Client: The target is a NIPSNAP domain-containing protein from Pseudomonadota, possibly just one domain of it: MIYELKKYTANPGKAEALKQRFQARTMPIFERLGIEVLHCWTEPGAPDAFYYLTRFPSAEARDAALQAFGADPEWKAAKAASETDGPLLAGQTTVALVPTEFSPHEKA

The starting binder is a nanobody: QVQLVESGGGLVRTGGSLRLSCAASGSLFGDLTHKWYRQAPGLQREWIATIFDDGEVDYASSVEGRFTGSRENEETVYLYLNNLEPEDTAVYYCEVFDSGTGKSYWGQGTQVTVSS

Predicted structure:
């Protein structure tokens, strides 16, 4: 199992649109493509920040699933429709993670 | 202090190609996201591509299939402009977002002119 923590930073004024797109479009498309979202968070004191955790069986499975997501026609249409006035994201960061032996739930 | 330098603009005939580059330097602290915009005379600035820290690229529909973005390293990205048309004539700008500071920085732009 590998995990991927993403942090999205929204452009000014775009934080709610970003979260709404994620809930309404991104998550259902992830589910259809077999991308498991474990949790989503906001950060107190940082209203433009949005985090989510995904899990994949392997690095190869992650690469294939994310490539399928980026090429997905439904996602491309949703992204284009939401970004007629420019991108919602100012930027993102990605951290790949593996569980430790002492993780309280899933172990390496 | 942060500096962004765009380069690679110029005059090219319809159907031609150019490579633009954007190099960021200075006091940068986090992962960088680069964006390309363009502005033709008398028009609003238009977003055309985002190059994320991991090298993934998003494109505006107006340029998808013709323009290709790539990341050379943490500070430098390219935008390859292919099959250029006169409507692509604009000043092309780079913006970089530093995740460490939460701030964006802009370059001065590079002129692209496509002749008939």
């Amino acid at each position: 199992m590998i995990y991927e923590l993403k942090k999205y930073t929204a452009n000014p004024g775009k934080a709610e649109a970003l979260k709404q797109r994620f809930q309404a479009r991104t998550m259902p498309i992830f589910e259809r493509l077999g991308i498991e979202v474990l949790h989503c968070w906001t950060e107190p004191g940082a209203p433009d920040a949005f985090y989510y955790l995904t899990r994949f069986p392997s690095a190869e499975a992650r690469d294939a699933a994310l490539q399928a997501f980026g090429a997905d026609p439904e996602w491309k249409a949703a992204k284009a429709a939401s970004e007629t006035d420019g991108p919602l994201l100012a930027g993102q960061t990605t951290v790949a993670l593996v569980p430790t032996e002492f993780s309280p739930h899933e172990k390496a | 202090q942060v500096q962004l330098v765009e380069s690679g603009g110029g005059l090219v005939r319809t159907g031609g190609s150019l490579r633009l580059s954007c190099a960021a330097s200075g006091s940068l602290f986090g992962d960088l996201t680069h964006k390309w915009y363009r502005q033709a005379p008398g028009l609003q600035r238009e977003w055309i591509a985002t190059i994320f820290d991991d090298g993934e690229v998003d494109y505006a529909s107006s340029v998808e299939g013709r323009f290709t973005g790539s990341r050379e390293n943490e500070e430098t990205v390219y935008l390859y402009l292919n099959n250029l048309e006169p409507e692509d004539t604009a000043v092309y700008y780079c913006e970089v977002f530093d995740s460490g500071t939460g701030k964006s920085y802009w370059g001065q732009g590079t002129q692209v002119t496509v002749s008939s």

Where do they meet?

Consultant: Mainly along the target's strand from Ala90 to Thr94, with nearby Thr9, Pro87, Leu89 and helical Lys76 and Lys79. The binder packs against the strand through Asp31, Thr33, Lys35, Phe52 and Phe97, while its Asp58 and Glu64 pair with the two lysines. Numbering is sequential along each chain, not an antibody scheme. All structures and effects on binding here come from computation, not experiment.

Client: Is the binder mutant with p.Asp54Tyr and p.Asp58Trp bad news for binding?

Consultant: Yes, very bad news, as predicted. In CDR2, Asp54 only grazes target Gln92 and Thr94, but Asp58 forms a salt bridge with target Lys79, which tryptophan cannot do. The mutant has no reliable placement, and either edit could be responsible.

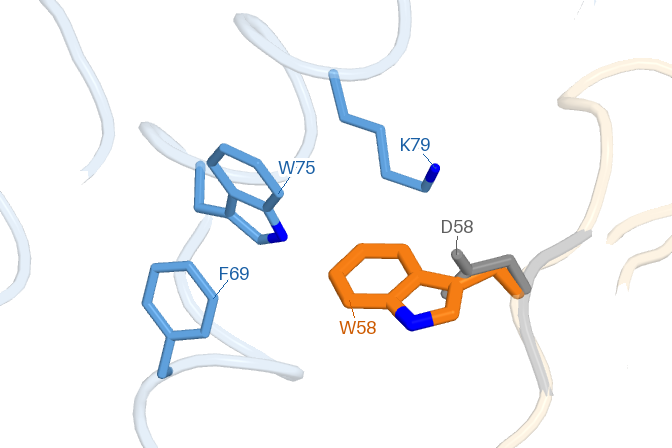
Binder p.Asp58Trp, overlaid on the earlier pose near target Trp75 and Lys79, with the old side chain gray, the new orange and target residues blue. Only one of the repeated predictions is pictured each time, with dashes for its possible hydrogen bonds; the text follows the consensus of the predictions, so the two can differ.

Client: Assess whether p.Lys35Val, p.Thr50Trp, p.Phe52Met and p.Phe97Tyr together gain or lose affinity.

Consultant: They are predicted to lose a great deal, leaving no dependable pose. Binder Lys35 hydrogen-bonds to the target backbone at Leu89 and Ala90, which valine's side chain cannot do. Both phenylalanines normally pack against the target, whereas Thr50 has no stable contact. The four effects cannot be separated.

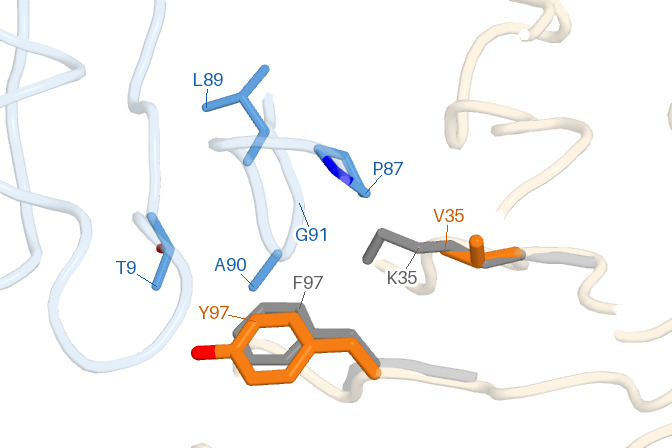
Binder p.Phe97Tyr and p.Lys35Val, overlaid on the earlier pose near target Thr9, Leu89 and Ala90.

Client: Suppose p.Asp53Asn, p.Asp54Lys, p.Asp58Trp and p.Phe97Asn were present. Would this be a poorer binder?

Consultant: Yes, a far poorer one in the prediction, with no settled position. Three acids leave CDR2, including the partner of target Lys79. CDR3 also loses the ring lying against target Thr9, Ala90 and Gly91. Lost charge, lost packing or both may matter.

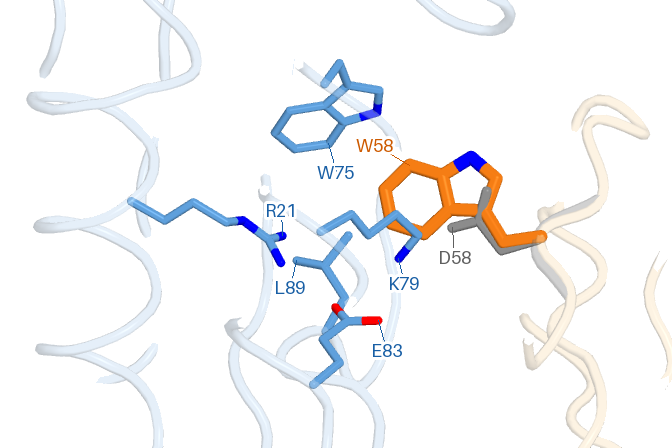
Binder p.Asp58Trp, overlaid on the earlier pose near target Lys79 and Glu83.

Client: What happens to binding with p.Phe52Asp alone?

Consultant: Predicted binding decreases, and the pose becomes uncertain. Binder Phe52 rests against target Leu89 and Gln92. A short, charged aspartate is a poor partner for leucine, so I infer that this spot needs nonpolar bulk.

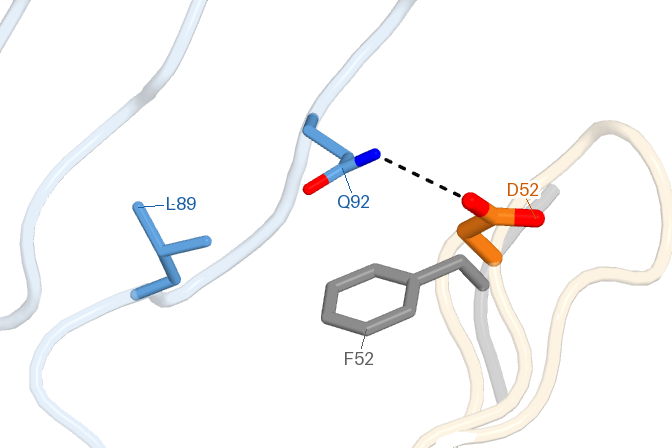
Binder p.Phe52Asp beside target Leu89 and Gln92.

Client: Is the mutant with p.Thr33Ile and p.Asp54Ser a stronger binder?

Consultant: No, it is predicted to be much weaker, with no clear docking position. Thr33, in CDR1, sits against target Gly91. Isoleucine adds bulk and removes a hydroxyl there, which may fit badly, but the binder also loses Asp54's charge.

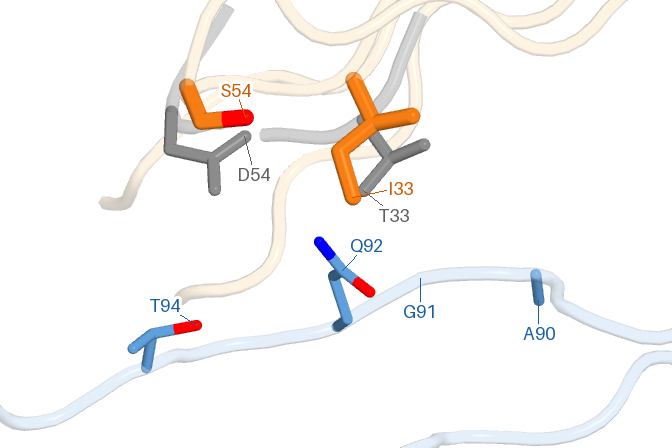
Binder p.Thr33Ile and p.Asp54Ser near target Gly91, Gln92 and Thr94.

Client: Do p.Asp54Ser and p.Phe97Leu reduce the binder's hold?

Consultant: Yes, the modelled hold falls sharply, and no trustworthy pose emerges. Leucine is hydrophobic but lacks the flat face that binder Phe97 lays over target Ala90 and Gly91. However, this mutant shares p.Asp54Ser with the previous one, so that edit could explain both.

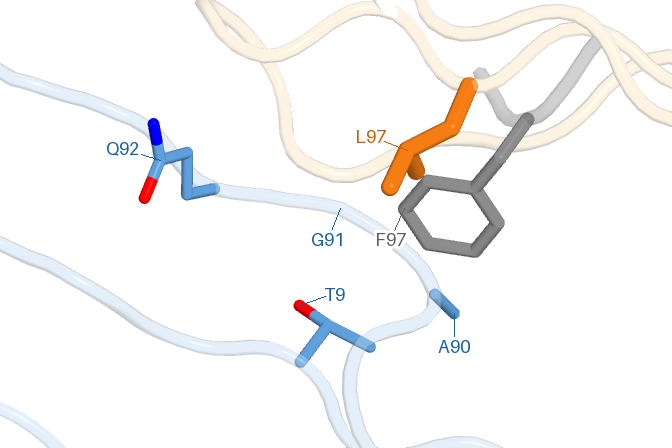
Binder p.Phe97Leu near target Thr9, Ala90 and Gly91.

Client: Are p.Asp31Leu, p.Phe52Leu, p.Asp53Asn and p.Asp58Leu bad news together?

Consultant: Yes, the predicted loss is large, and the binder's placement is unresolved. The edits alter its contact with target Thr93, shrink the side chain against target Leu89 and remove the acid facing target Lys79. Extra leucines apparently do not compensate.

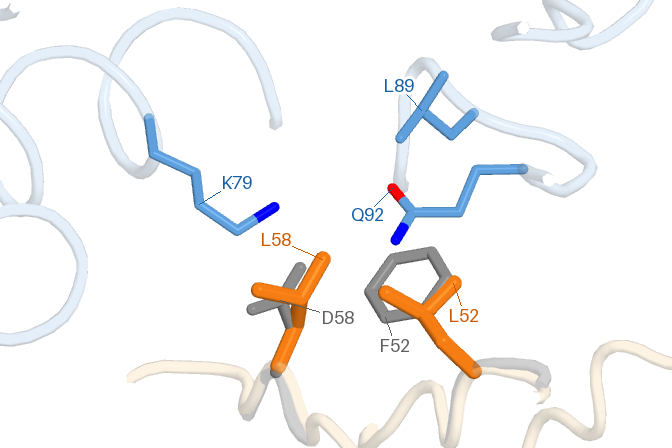
Binder p.Asp58Leu and p.Phe52Leu, overlaid on the earlier pose near target Lys79, Leu89 and Gln92.

Client: Is p.Glu56Met likely to gain or lose affinity?

Consultant: It is predicted to gain affinity. Glu56, in CDR2, only brushes target Gln92, whereas methionine's flexible, nonpolar chain packs against target Leu66. Binder Asp53 also gains a hydrogen bond to target Gln92 and closer contact with the strand, though Lys35 stops packing against target Ala90. The new contacts plausibly outweigh that loss. This replaces the starting sequence as the working design.

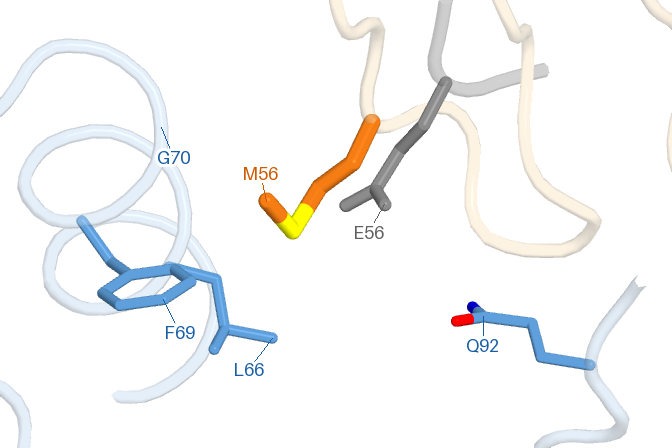
Binder p.Glu56Met near target Leu66, Phe69 and Gln92.

Client: Suppose we add p.Asp53Asn. Does it become a poorer binder?

Consultant: Yes, a poorer one, by prediction. In the working design, Asp53 hydrogen-bonds to target Gln92 and to both the side chain and backbone of target Thr94. Asparagine merely skims Gln92, and binder Thr33 loses its bond to that residue's backbone. Since the two side chains are similar in size, the carboxylate itself probably matters.

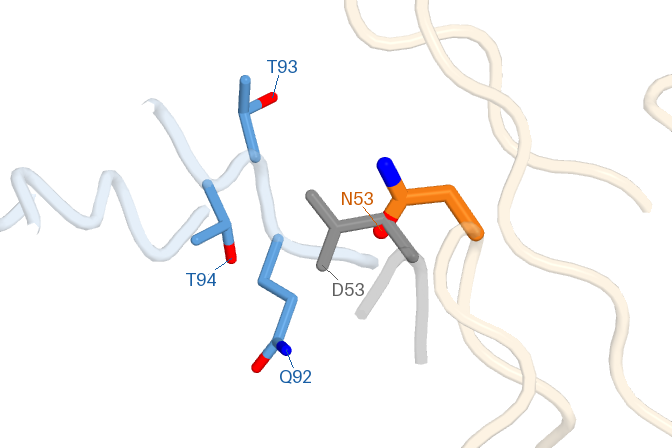
Binder p.Asp53Asn beside target Gln92, Thr93 and Thr94.

Client: What happens to binding with p.Thr33Asp, p.Asp54Lys, p.Met56Asp and p.Phe97Leu?

Consultant: Computed binding decreases steeply, with no credible pose. Binder Asp54 forms a salt bridge with target Arg62 in the working design, so lysine could turn attraction into repulsion. The methionine against target Leu66 also goes, and both residues packing on target Gly91 change. No single cause stands out.

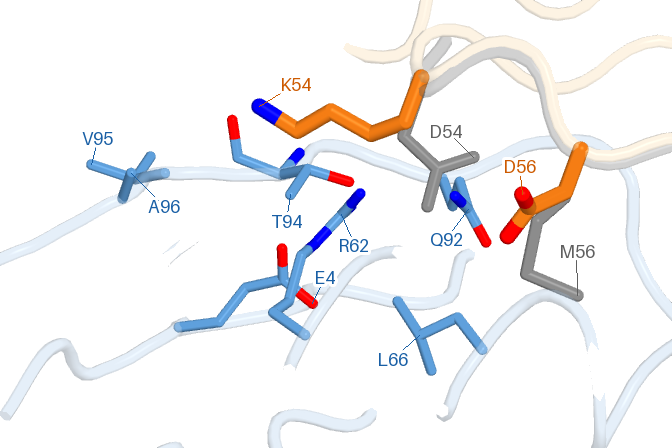
Binder p.Met56Asp and p.Asp54Lys, overlaid on the earlier pose near target Arg62 and Leu66.

Client: Do p.Thr33Ile, p.Asp54Thr, p.Phe97Arg and p.Ser99Phe make a stronger binder?

Consultant: No, a much weaker one is predicted, without a defined pose. The binder gives up the acid facing target Arg62 and the Ser99 hydroxyl, which hydrogen-bonds to target Thr93. Isoleucine and arginine may also fit poorly around target Gly91.

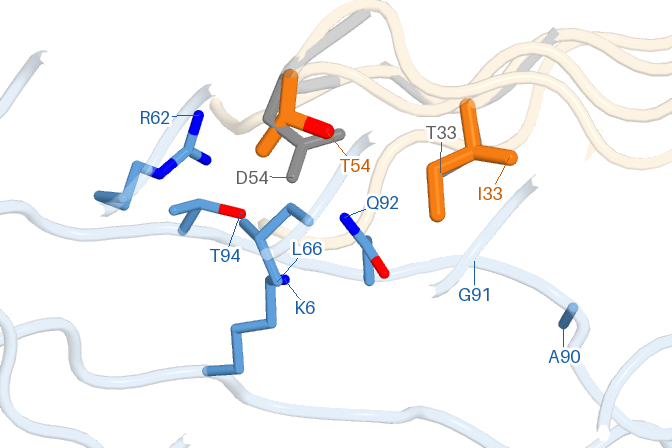
Binder p.Asp54Thr and p.Thr33Ile, overlaid on the earlier pose near target Arg62, Gly91 and Gln92.

Client: Do p.Asp31Phe, p.His34Thr, p.Phe52Glu and p.Asp98Ser loosen the hold?

Consultant: Yes, the predicted hold is greatly reduced, and the placement is doubtful. An acid again replaces binder Phe52 beside target Leu89, echoing p.Phe52Asp. The new ring by target Thr93 could contribute too. Binder His34 and Asp98 make no lasting target contacts but might support the loops.

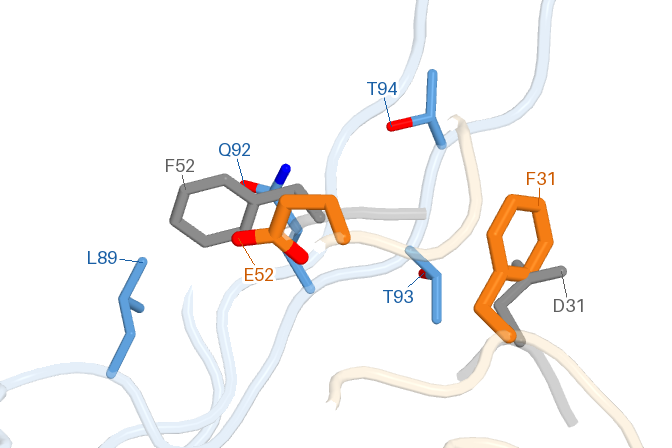
Binder p.Asp31Phe and p.Phe52Glu near target Leu89, Gln92 and Thr93.

Client: Is p.Asp53Leu bad news for binding?

Consultant: Yes, the prediction is bad news. Leucine cannot reproduce the aspartate's hydrogen bonds to target Gln92 and Thr94, and it finds no steady contact instead. Binder Ser99 also loses its bond to target Thr93. This polar stretch seems to reward hydrogen bonding over hydrophobicity.

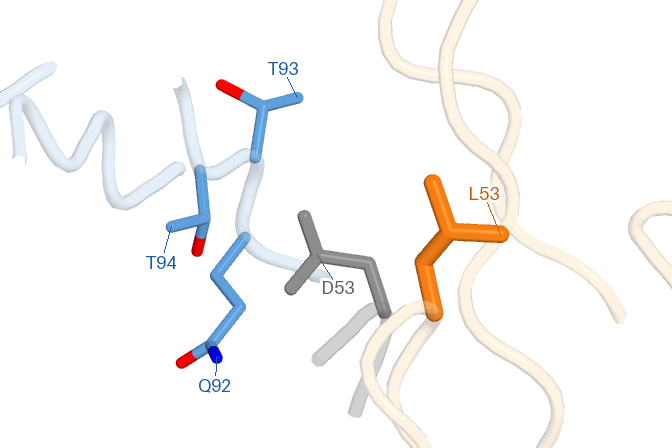
Binder p.Asp53Leu beside target Gln92, Thr93 and Thr94.

Client: Assess p.Thr33Leu: a gain or loss of affinity?

Consultant: A predicted loss. Binder Thr33 packs against target Gly91 and hydrogen-bonds to the backbone of target Gln92. With leucine, the binder takes a different pose and this position has no consistent contact. There is probably too little room for a larger side chain.

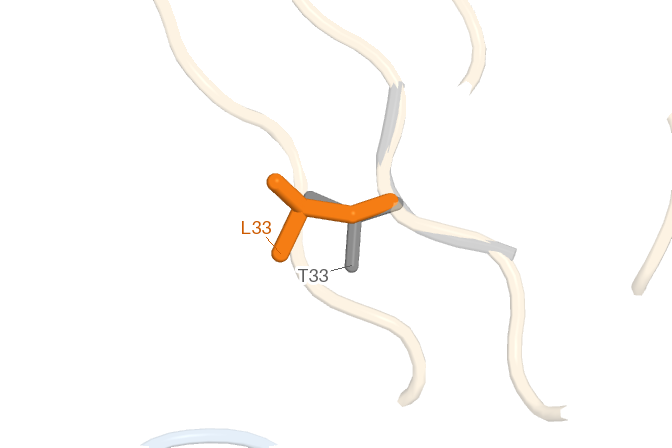
Binder p.Thr33Leu, with the old binder overlaid on the new pose and no target residue close enough to draw.

Client: Suppose p.Asp53Tyr were present. Would binding be poorer?

Consultant: Yes, it is expected to be poorer. Tyrosine hardly reaches target Gln92, and binder Thr33 and Ser99 lose their hydrogen bonds to the strand. Binder Lys35, Phe52 and Asp54 gain contacts, but apparently not enough to replace the aspartate's network.

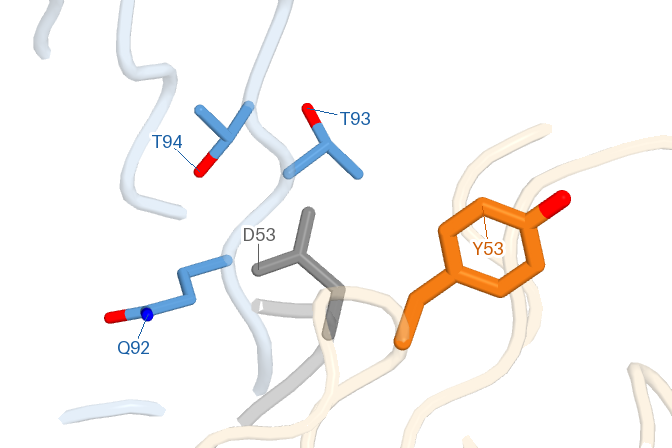
Binder p.Asp53Tyr beside target Gln92, Thr93 and Thr94.

Client: What happens to binding if p.Phe52Leu and p.Asp53His go in together?

Consultant: Modelled binding decreases, and no convincing pose remains. The binder loses both the ring against target Leu89 and the carboxylate bonded to target Thr94. Other replacements of Asp53 already cost predicted binding, so leucine's own effect is unknown.

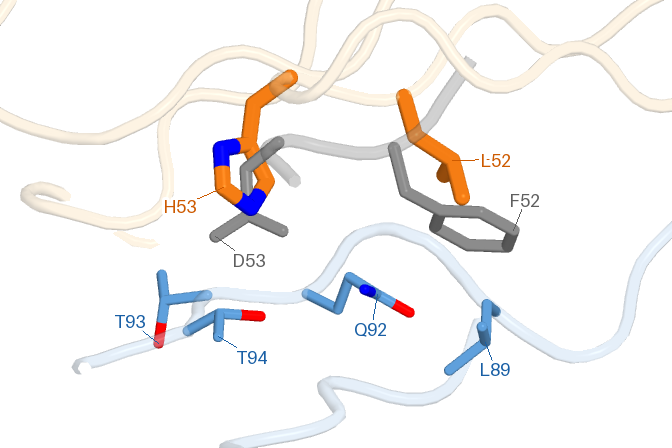
Binder p.Asp53His and p.Phe52Leu near target Leu89, Gln92 and Thr94.

Client: Is the mutant with p.Met56Glu, p.Val57Ile, p.Gly100Arg and p.Gly102Asn stronger?

Consultant: Yes, it is predicted to be stronger, and all four edits enter the working design. The restored Glu56 gives up methionine's contact with target Leu66 but now forms a salt bridge with target Lys6 and a hydrogen bond to target Gln92. Binder Asp54 takes over bonding to Gln92 from Thr33 and Asp53, and Phe52 gains contact with target Gly91.

Client: Why does glutamate behave differently from the start?

Consultant: The accompanying edits may reposition the loops, but the contacts don't show how. Binder Ile57 and Arg100 have no stable target contact, and Asn102 only grazes target Thr9. The credit belongs to the set.

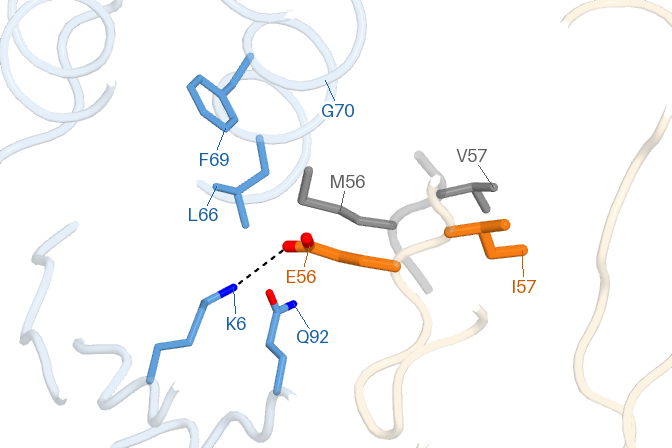
Binder p.Met56Glu and p.Val57Ile near target Lys6, Leu66 and Gln92.

Client: Do p.Thr33Ser and p.Ser99Gly reduce the hold?

Consultant: No, the predicted hold becomes firmer, and both are kept. Binder Ser33 lightly touches target Ala90 through Gln92, and Gly99 just brushes target Lys7. Binder Lys35 trades target Pro87 and the Leu89 backbone for a hydrogen bond to target Asn11, while Asp54 gains packing against target Thr93. Smaller side chains may let the binder settle better, though neither edit is isolated.

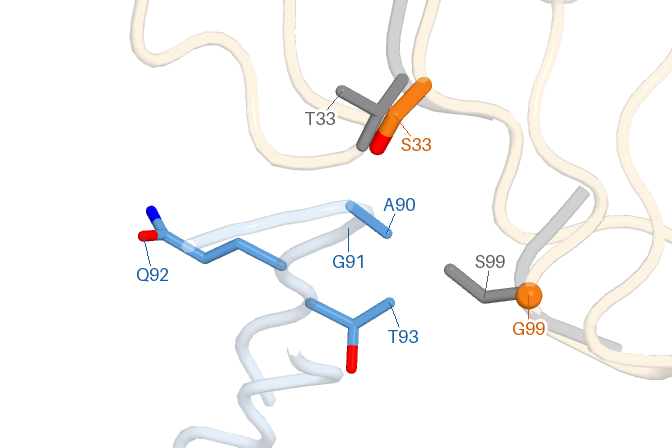
Binder p.Thr33Ser and p.Ser99Gly near target Ala90 through Thr93.

Client: Which design is best overall?

Consultant: That last one, which has a confidently modelled interface and far better predicted binding than the start. It carries p.Thr33Ser, p.Val57Ile, p.Ser99Gly, p.Gly100Arg and p.Gly102Asn: QVQLVESGGGLVRTGGSLRLSCAASGSLFGDLSHKWYRQAPGLQREWIATIFDDGEIDYASSVEGRFTGSRENEETVYLYLNNLEPEDTAVYYCEVFDGRTNKSYWGQGTQVTVSS

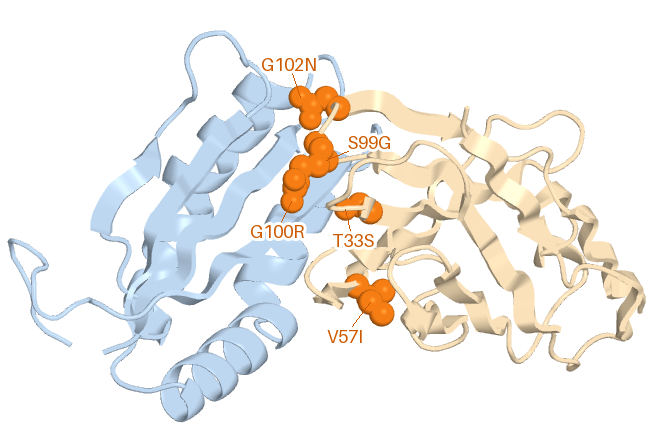
The final complex, with the target pale blue, the binder pale orange and side chains that differ from the start as orange spheres.

Client: So what does this target want from a binder?

Consultant: The predictions favor aromatic packing beside an acidic CDR2. Binder Phe52 covers target Leu89, Gly91 and Gln92, Phe97 covers target Thr9, Ala90 and Gly91, and framework Trp47 rests on target Pro87. Binder Asp54 and Glu56 pair with target Lys6 and hydrogen-bond to target Gln92, although methionine also suits position 56 in an earlier setting. Binder Asp58 pairs with target Lys79 despite nearby Glu83, Lys35 bonds to target Asn11, and Asp31 and Asp53 lie against target Thr93.

The predictions also favor a small polar residue at binder position 33. The clearest things to avoid are leucine there, aspartate at 52, and replacing Asp53, even with asparagine. Keeping Lys35, Asp54, Asp58 and Phe97 looks prudent, but that evidence comes only from combined edits.